Q: The target is an HNH nuclease domain-containing protein from Marvinvirus: MNEQRCTVLVRRRAGSLDPGLDEHSEYLPCEVCGKYAKNLERHHRQFRSRGGLWVPSNILLLCPVCHLSATEEREWTREYGMNVSERQVPEEVPVKLWHEPRMVCLHDDGSFTPAIL

The starting antibody Fv, numbered sequentially along each chain, is: VH: EVQLLESGGGLVQPGGSLRLSCAASGFTDIVISDSWVRQAPGKGLEWVSSIYTSSGSIYYADSVKGRFTISRDNSKNTLYLQMNSLRAEDTAVYYCARHVVGKDEDGEWKQVWGQGTTVTVSS VL: QAVLTQPASLSASPGASASLTCTLRSGISIDPNQVYWYQQKPGSPPQYLLRYFFPFFKQQGSGVPSRFSGSKDASANAGILLISGLQSEDEADYYCMIQPSAGQVFGGGTKLTVL

Predicted structure:
């Protein structure tokens, strides 16, 4: 999937809680902390240098603070599923979204479902 | 401006039923979840149930699972708690609480609580 | 299951600081949990004070004075609410809460007395 189509799906997912938002909205919430911003960054859960692709299951829309934490690979970011190793499949690694009580699995169509343990 | 108002509490015999309501008004922020939290006389807070906006997922405390049902009617901006097979230990003030987040750059998390409605279960 | 333990009571003088602890007593670490704090005055519902995850992932409730702050003590597996410059209106019950799974877990509460 190309970067542009992935970005559309990821932005649509990030705004899905509010029916007034879409992929074109100026402000969207960070997918981890929920802070609304217009300078959100697209984070590869599995880094590009480690084979990570432009697909919605591998991309989180993050504020600069959360993105920096994930880039530094802090312990809590792995527990939140923000980092995926080169041997893992991003779609199978649960992530903690700010508006969900359970961790979810992200899908390449831009949807998400509750993670099954 | 924003308000949650509980109603439907009262005195009921063990084994009886009550339906609590929580009317919401004045909310313009994003609603994350609605919850019921109870407080027995002289005791602490106990979570009862929650409903989440995005997933629609519903969760219950083990102590009420199978007896209580949470629901939300968006057309009436009202949260409900149907309580069946009531026991003396269900006696408490029942609060509804709403988690919201602002749509601005600060993304402020807020939690709004109602004033509570009293449920008394006694023989 | 997760159990949050708080001291039942704490006393401190006006102008002093109070440190309210909230200890998680299970196989579950406090580190990946956001700790929420609530104040409750007699006859009133609880009010949200703040949440704390780590120093750059925290949020003060609307209108809550900056003298209220959160932190964690990882070695004690605990969240902490610090109230500095205590005022008489700070006398209340204080509850912590975490959401380690789909459910919410409240501590038993601490009654803070300001003498």
């Amino acid at each position: 999937m190309n970067e542009q189509r992935c970005t559309v799906l990821v932005r649509r997912r990030a705004g899905s809680l509010d029916p007034g938002l879409d992929e074109h909205s100026e402000y969207l919430p960070c997918e981890v902390c929920g802070k609304y911003a217009k300078n959100l960054e697209r984070h590869h859960r599995q880094f590009r240098s480690r084979g990570g692709l432009w697909v919605p299951s591998n991309i989180l829309l993050l504020c600069p603070v959360c993105h920096l934490s994930a880039t530094e690979e802090r312990e809590w970011t792995r527990e939140y599923g923000m980092n995926v190793s080169e041997r893992q499949v991003p779609e199978e690694v649960p992530v903690k979204l700010w508006h969900e009580p359970r961790m979810v699995c992200l899908h390449d169509d831009g949807s998400f479902t509750p993670a099954i343990l | 401006e924003v308000q949650l108002l509980e109603s439907g509490g009262g005195l009921v015999q063990p084994g009886g039923s009550l339906r609590l309501s929580c009317a919401a008004s004045g909310f313009t922020d994003i609603v994350i979840s609605d919850s019921w939290v109870r407080q027995a006389p002289g005791k602490g807070l106990e979570w009862v149930s929650s409903i989440y906006t995005s997933s629609g997922s519903i969760y219950y405390a083990d102590s009420v699972k199978g007896r209580f049902t949470i629901s939300r009617d968006n057309s009436k901006n009202t949260l409900y708690l149907q309580m069946n097979s009531l026991r003396a230990e269900d006696t408490a003030v029942y609060y509804c609480a709403r988690h919201v987040v602002g749509k601005d750059e600060d993304g402020e998390w807020k939690q709004v609580w109602g004033q509570g409605t009293t449920v008394t279960v006694s023989s | 299951q997760a159990v949050l333990t708080q001291p039942a009571s704490l006393s401190a003088s006006p102008g002093a600081s109070a440190s309210l602890t909230c200890t998680l007593r299970s196989g579950i670490s406090i580190d990946p949990n956001q700790v929420y704090w609530y104040q409750q005055k007699p006859g009133s519902p609880p009010q949200y004070l703040l949440r704390y995850f780590f120093p750059f992932f925290k949020q003060q409730g609307s209108g809550v004075p900056s003298r209220f702050s959160g932190s964690k003590d990882a070695s004690a597996n605990a969240g902490i609410l610090l109230i500095s410059g205590l005022q008489s209106e700070d006398e209340a019950d204080y509850y912590c809460m975490i959401q380690p799974s789909a459910g919410q877990v409240f501590g038993g509460g601490t009654k803070l007395t300001v003498l």

A: All structures and binding outcomes here are computed predictions, not measurements.

Q: How would binding shift with heavy-chain E to F at position 105?

A: The starting design has no reliable pose, so this CDR-H3 glutamate's contacts are unknown. Binding would likely weaken. The mutant also lacks a reliable pose, leaving the loss unexplained.

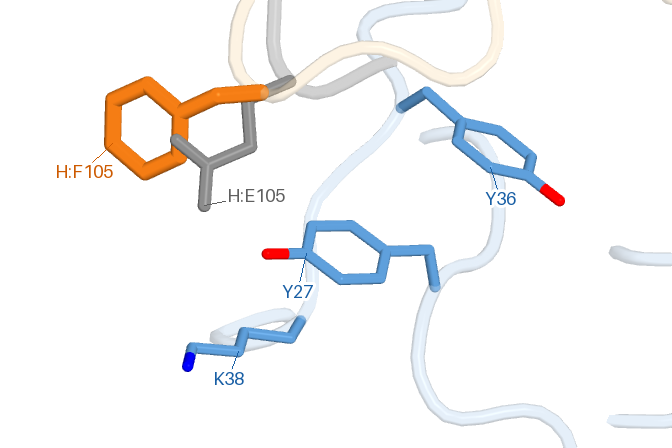
Heavy-chain E to F at position 105, with the old side chain gray, the new one orange, and target Y27, Y36 and K38 blue. Each close-up shows one of several predicted models, with close polar atoms joined by dashes; the description keeps to bonds found in a majority of the models.

Q: Gain, loss or no change from light-chain Q to F at position 34, in CDR-L1?

A: A predicted loss, so the starting design remains the baseline. Neither residue can be placed reliably against the target.

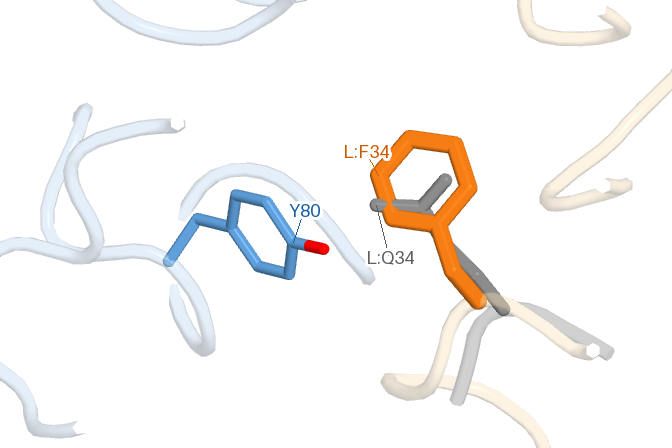
Light-chain Q to F at position 34, with target Y80.

Q: Evaluate heavy-chain V to M at position 101, with light-chain D to S at position 31 and F to L at position 53: better, worse or equivalent?

A: These sit in CDR-H3, CDR-L1 and CDR-L2, with unknown contacts. The mutant is predicted to be far better and becomes the baseline. A clear pose emerges: heavy-chain M101 rests against target G34 and W98, and light-chain L53 against target Y80, while light-chain S31 has no stable partner. Hydrophobic packing may anchor the complex, but no single mutation can be credited.

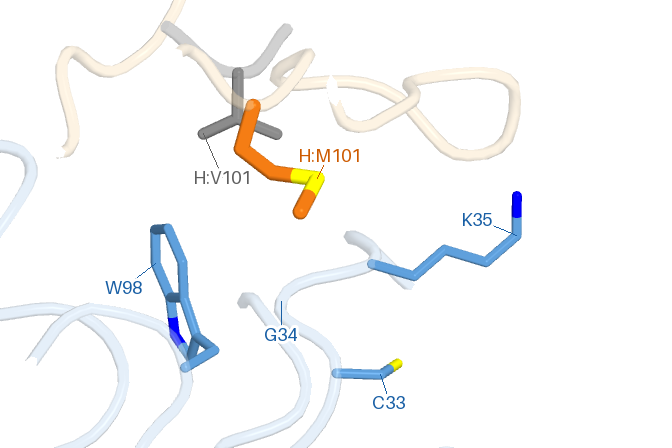
Heavy-chain V to M at position 101, with target G34 and W98.

Q: What are heavy-chain I to E at position 30 and D to P at position 106, plus light-chain R to W at position 51, likely to do?

A: Heavy-chain I30, in CDR-H1, lies against target L17, D18 and Y36. Heavy-chain D106 grazes target K35, and light-chain framework R51 grazes target C33. The mutations likely diminish binding greatly and are dropped. The pose becomes uncertain, perhaps because glutamate is repelled by target D18, though proline could also distort CDR-H3.

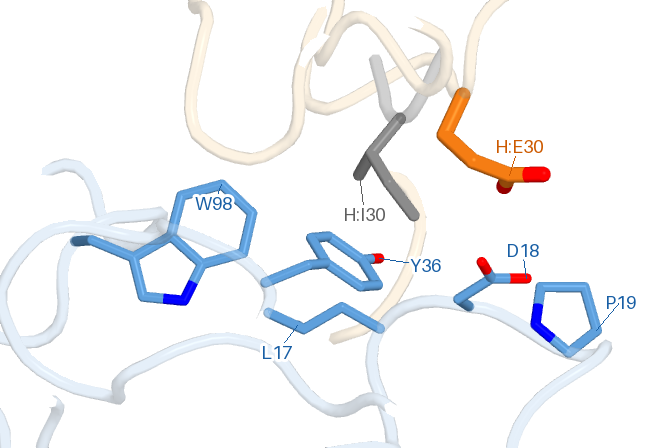
Heavy-chain I to E at position 30, with target L17, D18 and Y36.

Q: Does heavy-chain I to V at position 30, at that same patch, weaken the interaction?

A: No, it is predicted to tighten, and this becomes the baseline. Valine still meets target L17, D18 and Y36. The smaller hydrophobic side chain may fit more comfortably, though the unchanged partners do not explain the gain.

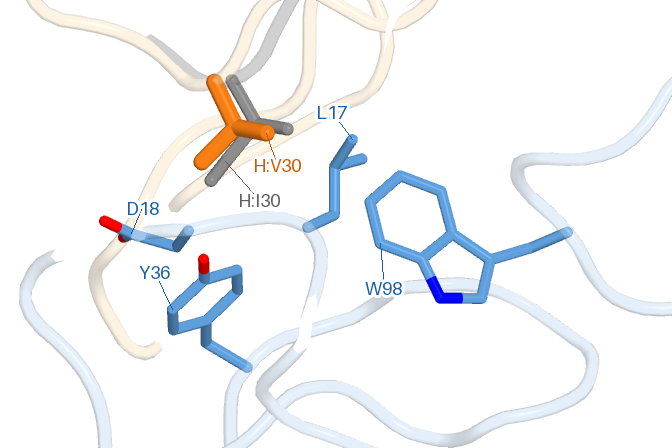
Heavy-chain I to V at position 30, with target L17, D18 and Y36.

Q: Is heavy-chain S to G at position 55 likely to hurt?

A: This CDR-H2 serine hydrogen-bonds to target E100. Binding probably stays about the same, and the baseline stands. That bond disappears, as does one between heavy-chain E105 and target Y27, suggesting that neither is essential.

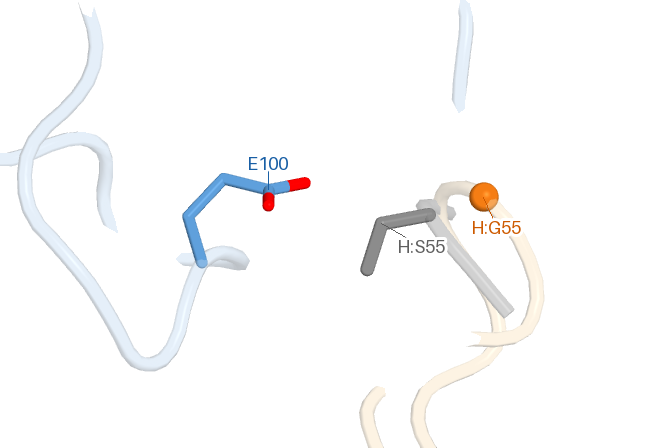
Heavy-chain S to G at position 55, with target E100.

Q: How would binding shift with heavy-chain S to M at position 57 and M to H at position 101?

A: Heavy-chain S57, in CDR-H2, brushes target P101, while heavy-chain M101 contacts target G34, Y36 and W98. Binding would likely weaken, so neither mutation stays. The new methionine reaches target P114, and the histidine keeps its predecessor's partners, adding a hydrogen bond to target G34's backbone. However, heavy-chain S54 and E105 lose hydrogen bonds to target E100 and K35, and heavy-chain K103 leaves target Y36. Those losses may outweigh the additions.

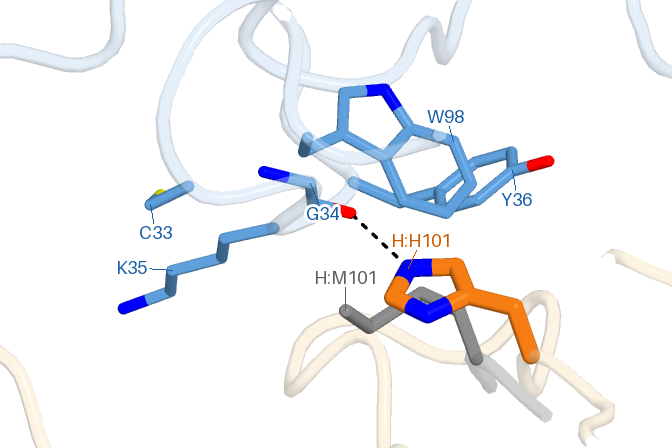
Heavy-chain M to H at position 101, with target G34, Y36 and W98.

Q: Gain, loss or no change from heavy-chain T to W at position 53 and D to M at position 104, with light-chain A to Q at position 102?

A: Heavy-chain T53, in CDR-H2, sits against target L17, and heavy-chain D104 skims target Y36. Light-chain A102, in CDR-L3, meets target R102. A large loss is predicted, and the baseline holds. No dependable pose remains, possibly because the larger side chains crowd the interface.

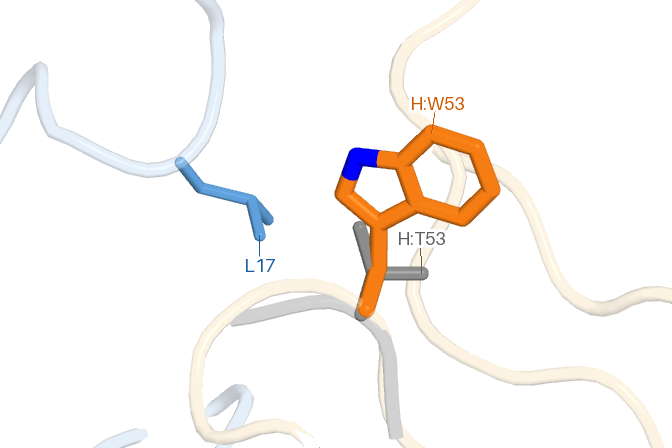
Heavy-chain T to W at position 53, with target L17.

Q: Evaluate heavy-chain T to I at position 53 and Y to R at position 59, with light-chain L to I at position 53: better, worse or equivalent?

A: Heavy-chain T53 contacts target L17, heavy-chain Y59 lies against target P101 and R102, and light-chain L53 meets target Y80. The mutant is predicted to be far worse and is discarded. Its pose is unresolved. Replacing an aromatic ring with a positive charge beside target R102 is a plausible cause, but either isoleucine could also fit poorly.

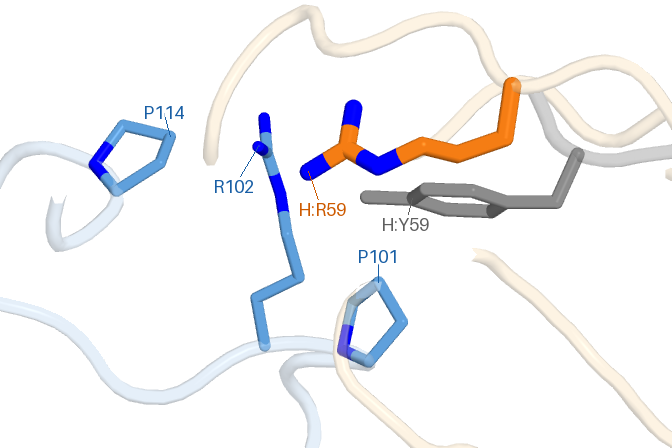
Heavy-chain Y to R at position 59, with target P101 and R102.

Q: What are heavy-chain M to V at position 101 and G to A at position 102 likely to do?

A: The methionine spans target G34, Y36 and W98, and the glycine lightly touches target Y36. Binding likely diminishes greatly, so both mutations are dropped. Alanine keeps that light touch, but valine reaches only target W98, suggesting that it is too short. Heavy-chain Y59 also loses target R102, and heavy-chain E105 loses its backbone hydrogen bond to target K35. Alanine may contribute by restricting the loop.

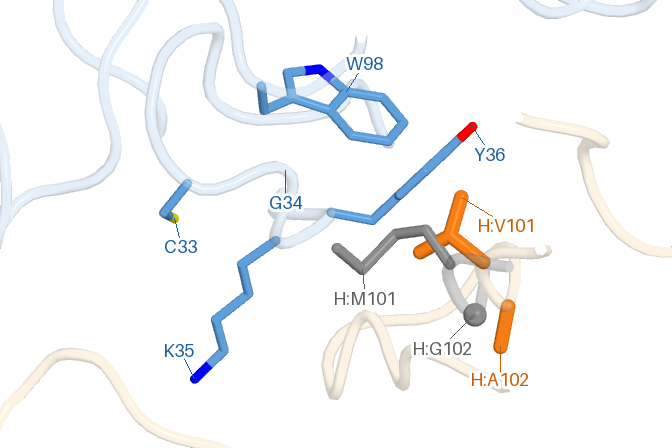
Heavy-chain M to V at position 101 and G to A at position 102, with target G34, Y36 and W98.

Q: Do heavy-chain K to R at position 103 and K to E at position 110 weaken the interaction?

A: In CDR-H3, K103 forms a salt bridge with target D18 and leans on target Y36, while K110 has no stable partner. The interaction is predicted to tighten, giving a new baseline. Arginine keeps both contacts and also packs against target D18, while the glutamate stays unengaged. Heavy-chain S54 gains contact with target L17 and a hydrogen bond to target H99, and heavy-chain G107 gains a backbone hydrogen bond to target K35. Arginine's broad charged group may suit this site, though its effect is not isolated.

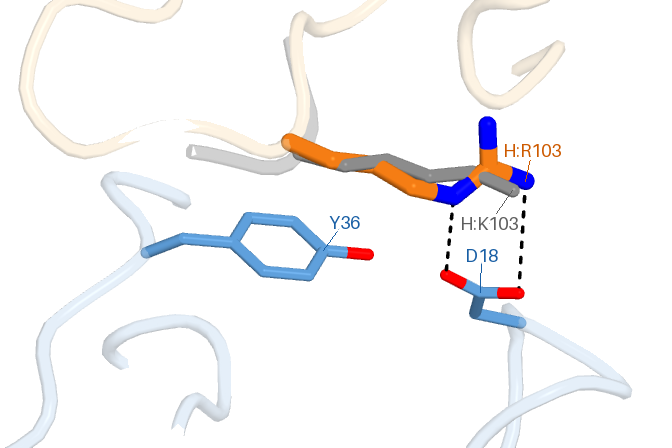
Heavy-chain K to R at position 103, with target D18 and Y36.

Q: Are light-chain P to D at position 55 and G to D at position 103 likely to hurt?

A: These CDR-L2 and CDR-L3 residues make no lasting target contact. The mutations are expected to help, and both join the baseline. Neither aspartate engages the target, but light-chain F57 gains target C66 while light-chain A102 loses target R102. The contacts offer no clear explanation, so the effect may be indirect.

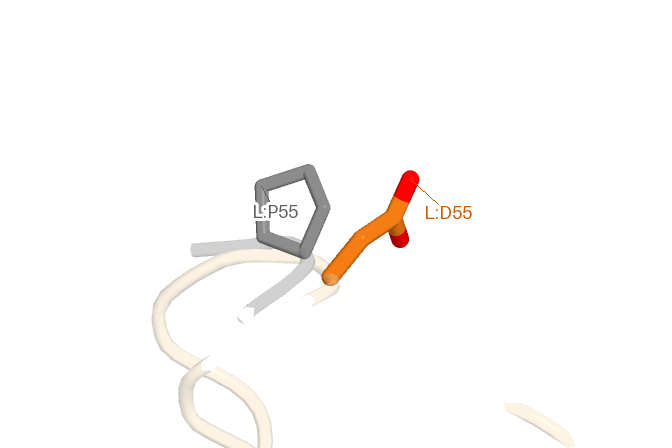
Light-chain P to D at position 55, with no target residue near enough to draw.

Q: How would binding shift with heavy-chain R to E at position 103 and light-chain S to N at position 31?

A: The arginine pairs with target D18 and rests on target Y36, while the serine has no regular partner. Binding would likely weaken greatly, so the baseline stands. Glutamate keeps target Y36 but puts a negative charge beside target D18, and asparagine remains unengaged. Repulsion in place of attraction is the likely cause, despite a new salt bridge between heavy-chain E108 and target K35.

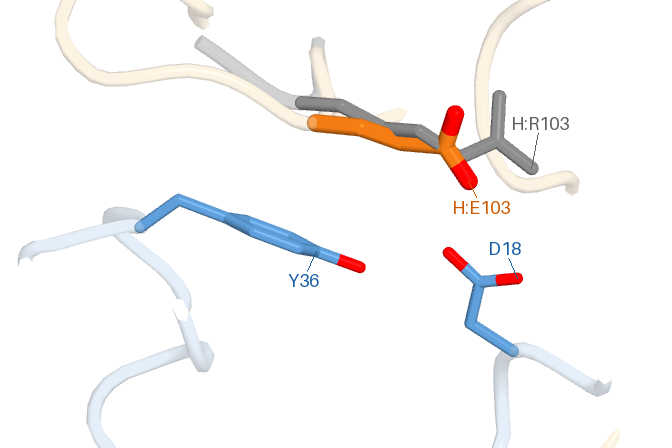
Heavy-chain R to E at position 103, with target D18 and Y36.

Q: Gain, loss or no change from heavy-chain E to K at position 108 and W to Y at position 109, with light-chain F to L at position 57?

A: In CDR-H3, E108 has no consistent partner and W109 touches target W98. Light-chain F57, in CDR-L2, covers target V32, C33, C66 and W76. A gain is predicted, and this becomes the baseline. Leucine keeps all those partners except target V32, and neither new heavy-chain residue holds a target contact. Smaller side chains may ease crowding, but the contacts alone do not explain the gain.

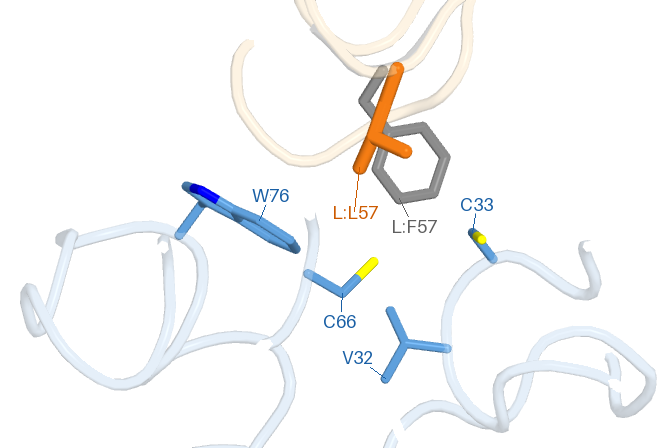
Light-chain F to L at position 57, with target V32, C33, C66 and W76.

Q: Which design is best overall?

A: This latest baseline, predicted to bind far better than the start and in a well-defined pose: VH: EVQLLESGGGLVQPGGSLRLSCAASGFTDVVISDSWVRQAPGKGLEWVSSIYTSSGSIYYADSVKGRFTISRDNSKNTLYLQMNSLRAEDTAVYYCARHVMGRDEDGKYEQVWGQGTTVTVSS VL: QAVLTQPASLSASPGASASLTCTLRSGISISPNQVYWYQQKPGSPPQYLLRYLFDFLKQQGSGVPSRFSGSKDASANAGILLISGLQSEDEADYYCMIQPSADQVFGGGTKLTVL

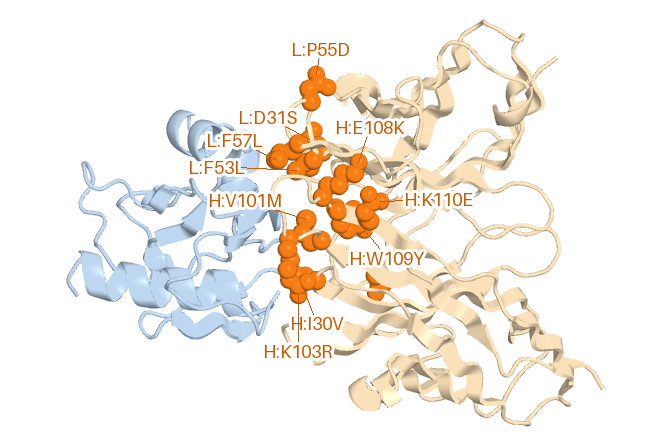
The whole final complex, with the target pale blue, the binder pale orange and side chains that differ from the start as orange spheres.

Q: What does this target want from a binder?

A: In the heavy chain, the predictions favor a long, flexible hydrophobic residue like M101 across target G34, Y36 and W98, a positive charge like R103 beside target D18, and a compact hydrophobic residue like V30 against target L17. The favored design also keeps small heavy-chain T53 by target L17 and aromatic heavy-chain Y52 and Y59 on target P101. Heavy-chain S54 hydrogen-bonds to target H99 and E100, and the CDR-H3 backbone to target K35.

In the light chain, they favor hydrophobic packing, with L53 on target Y80, and F54, F56 and L57 around target W76.

They argue against acidic residues at heavy-chain positions 30 and 103, valine or histidine at 101, added bulk at 53 and arginine at 59. These warnings come from mutants with several mutations, so each remains an inference.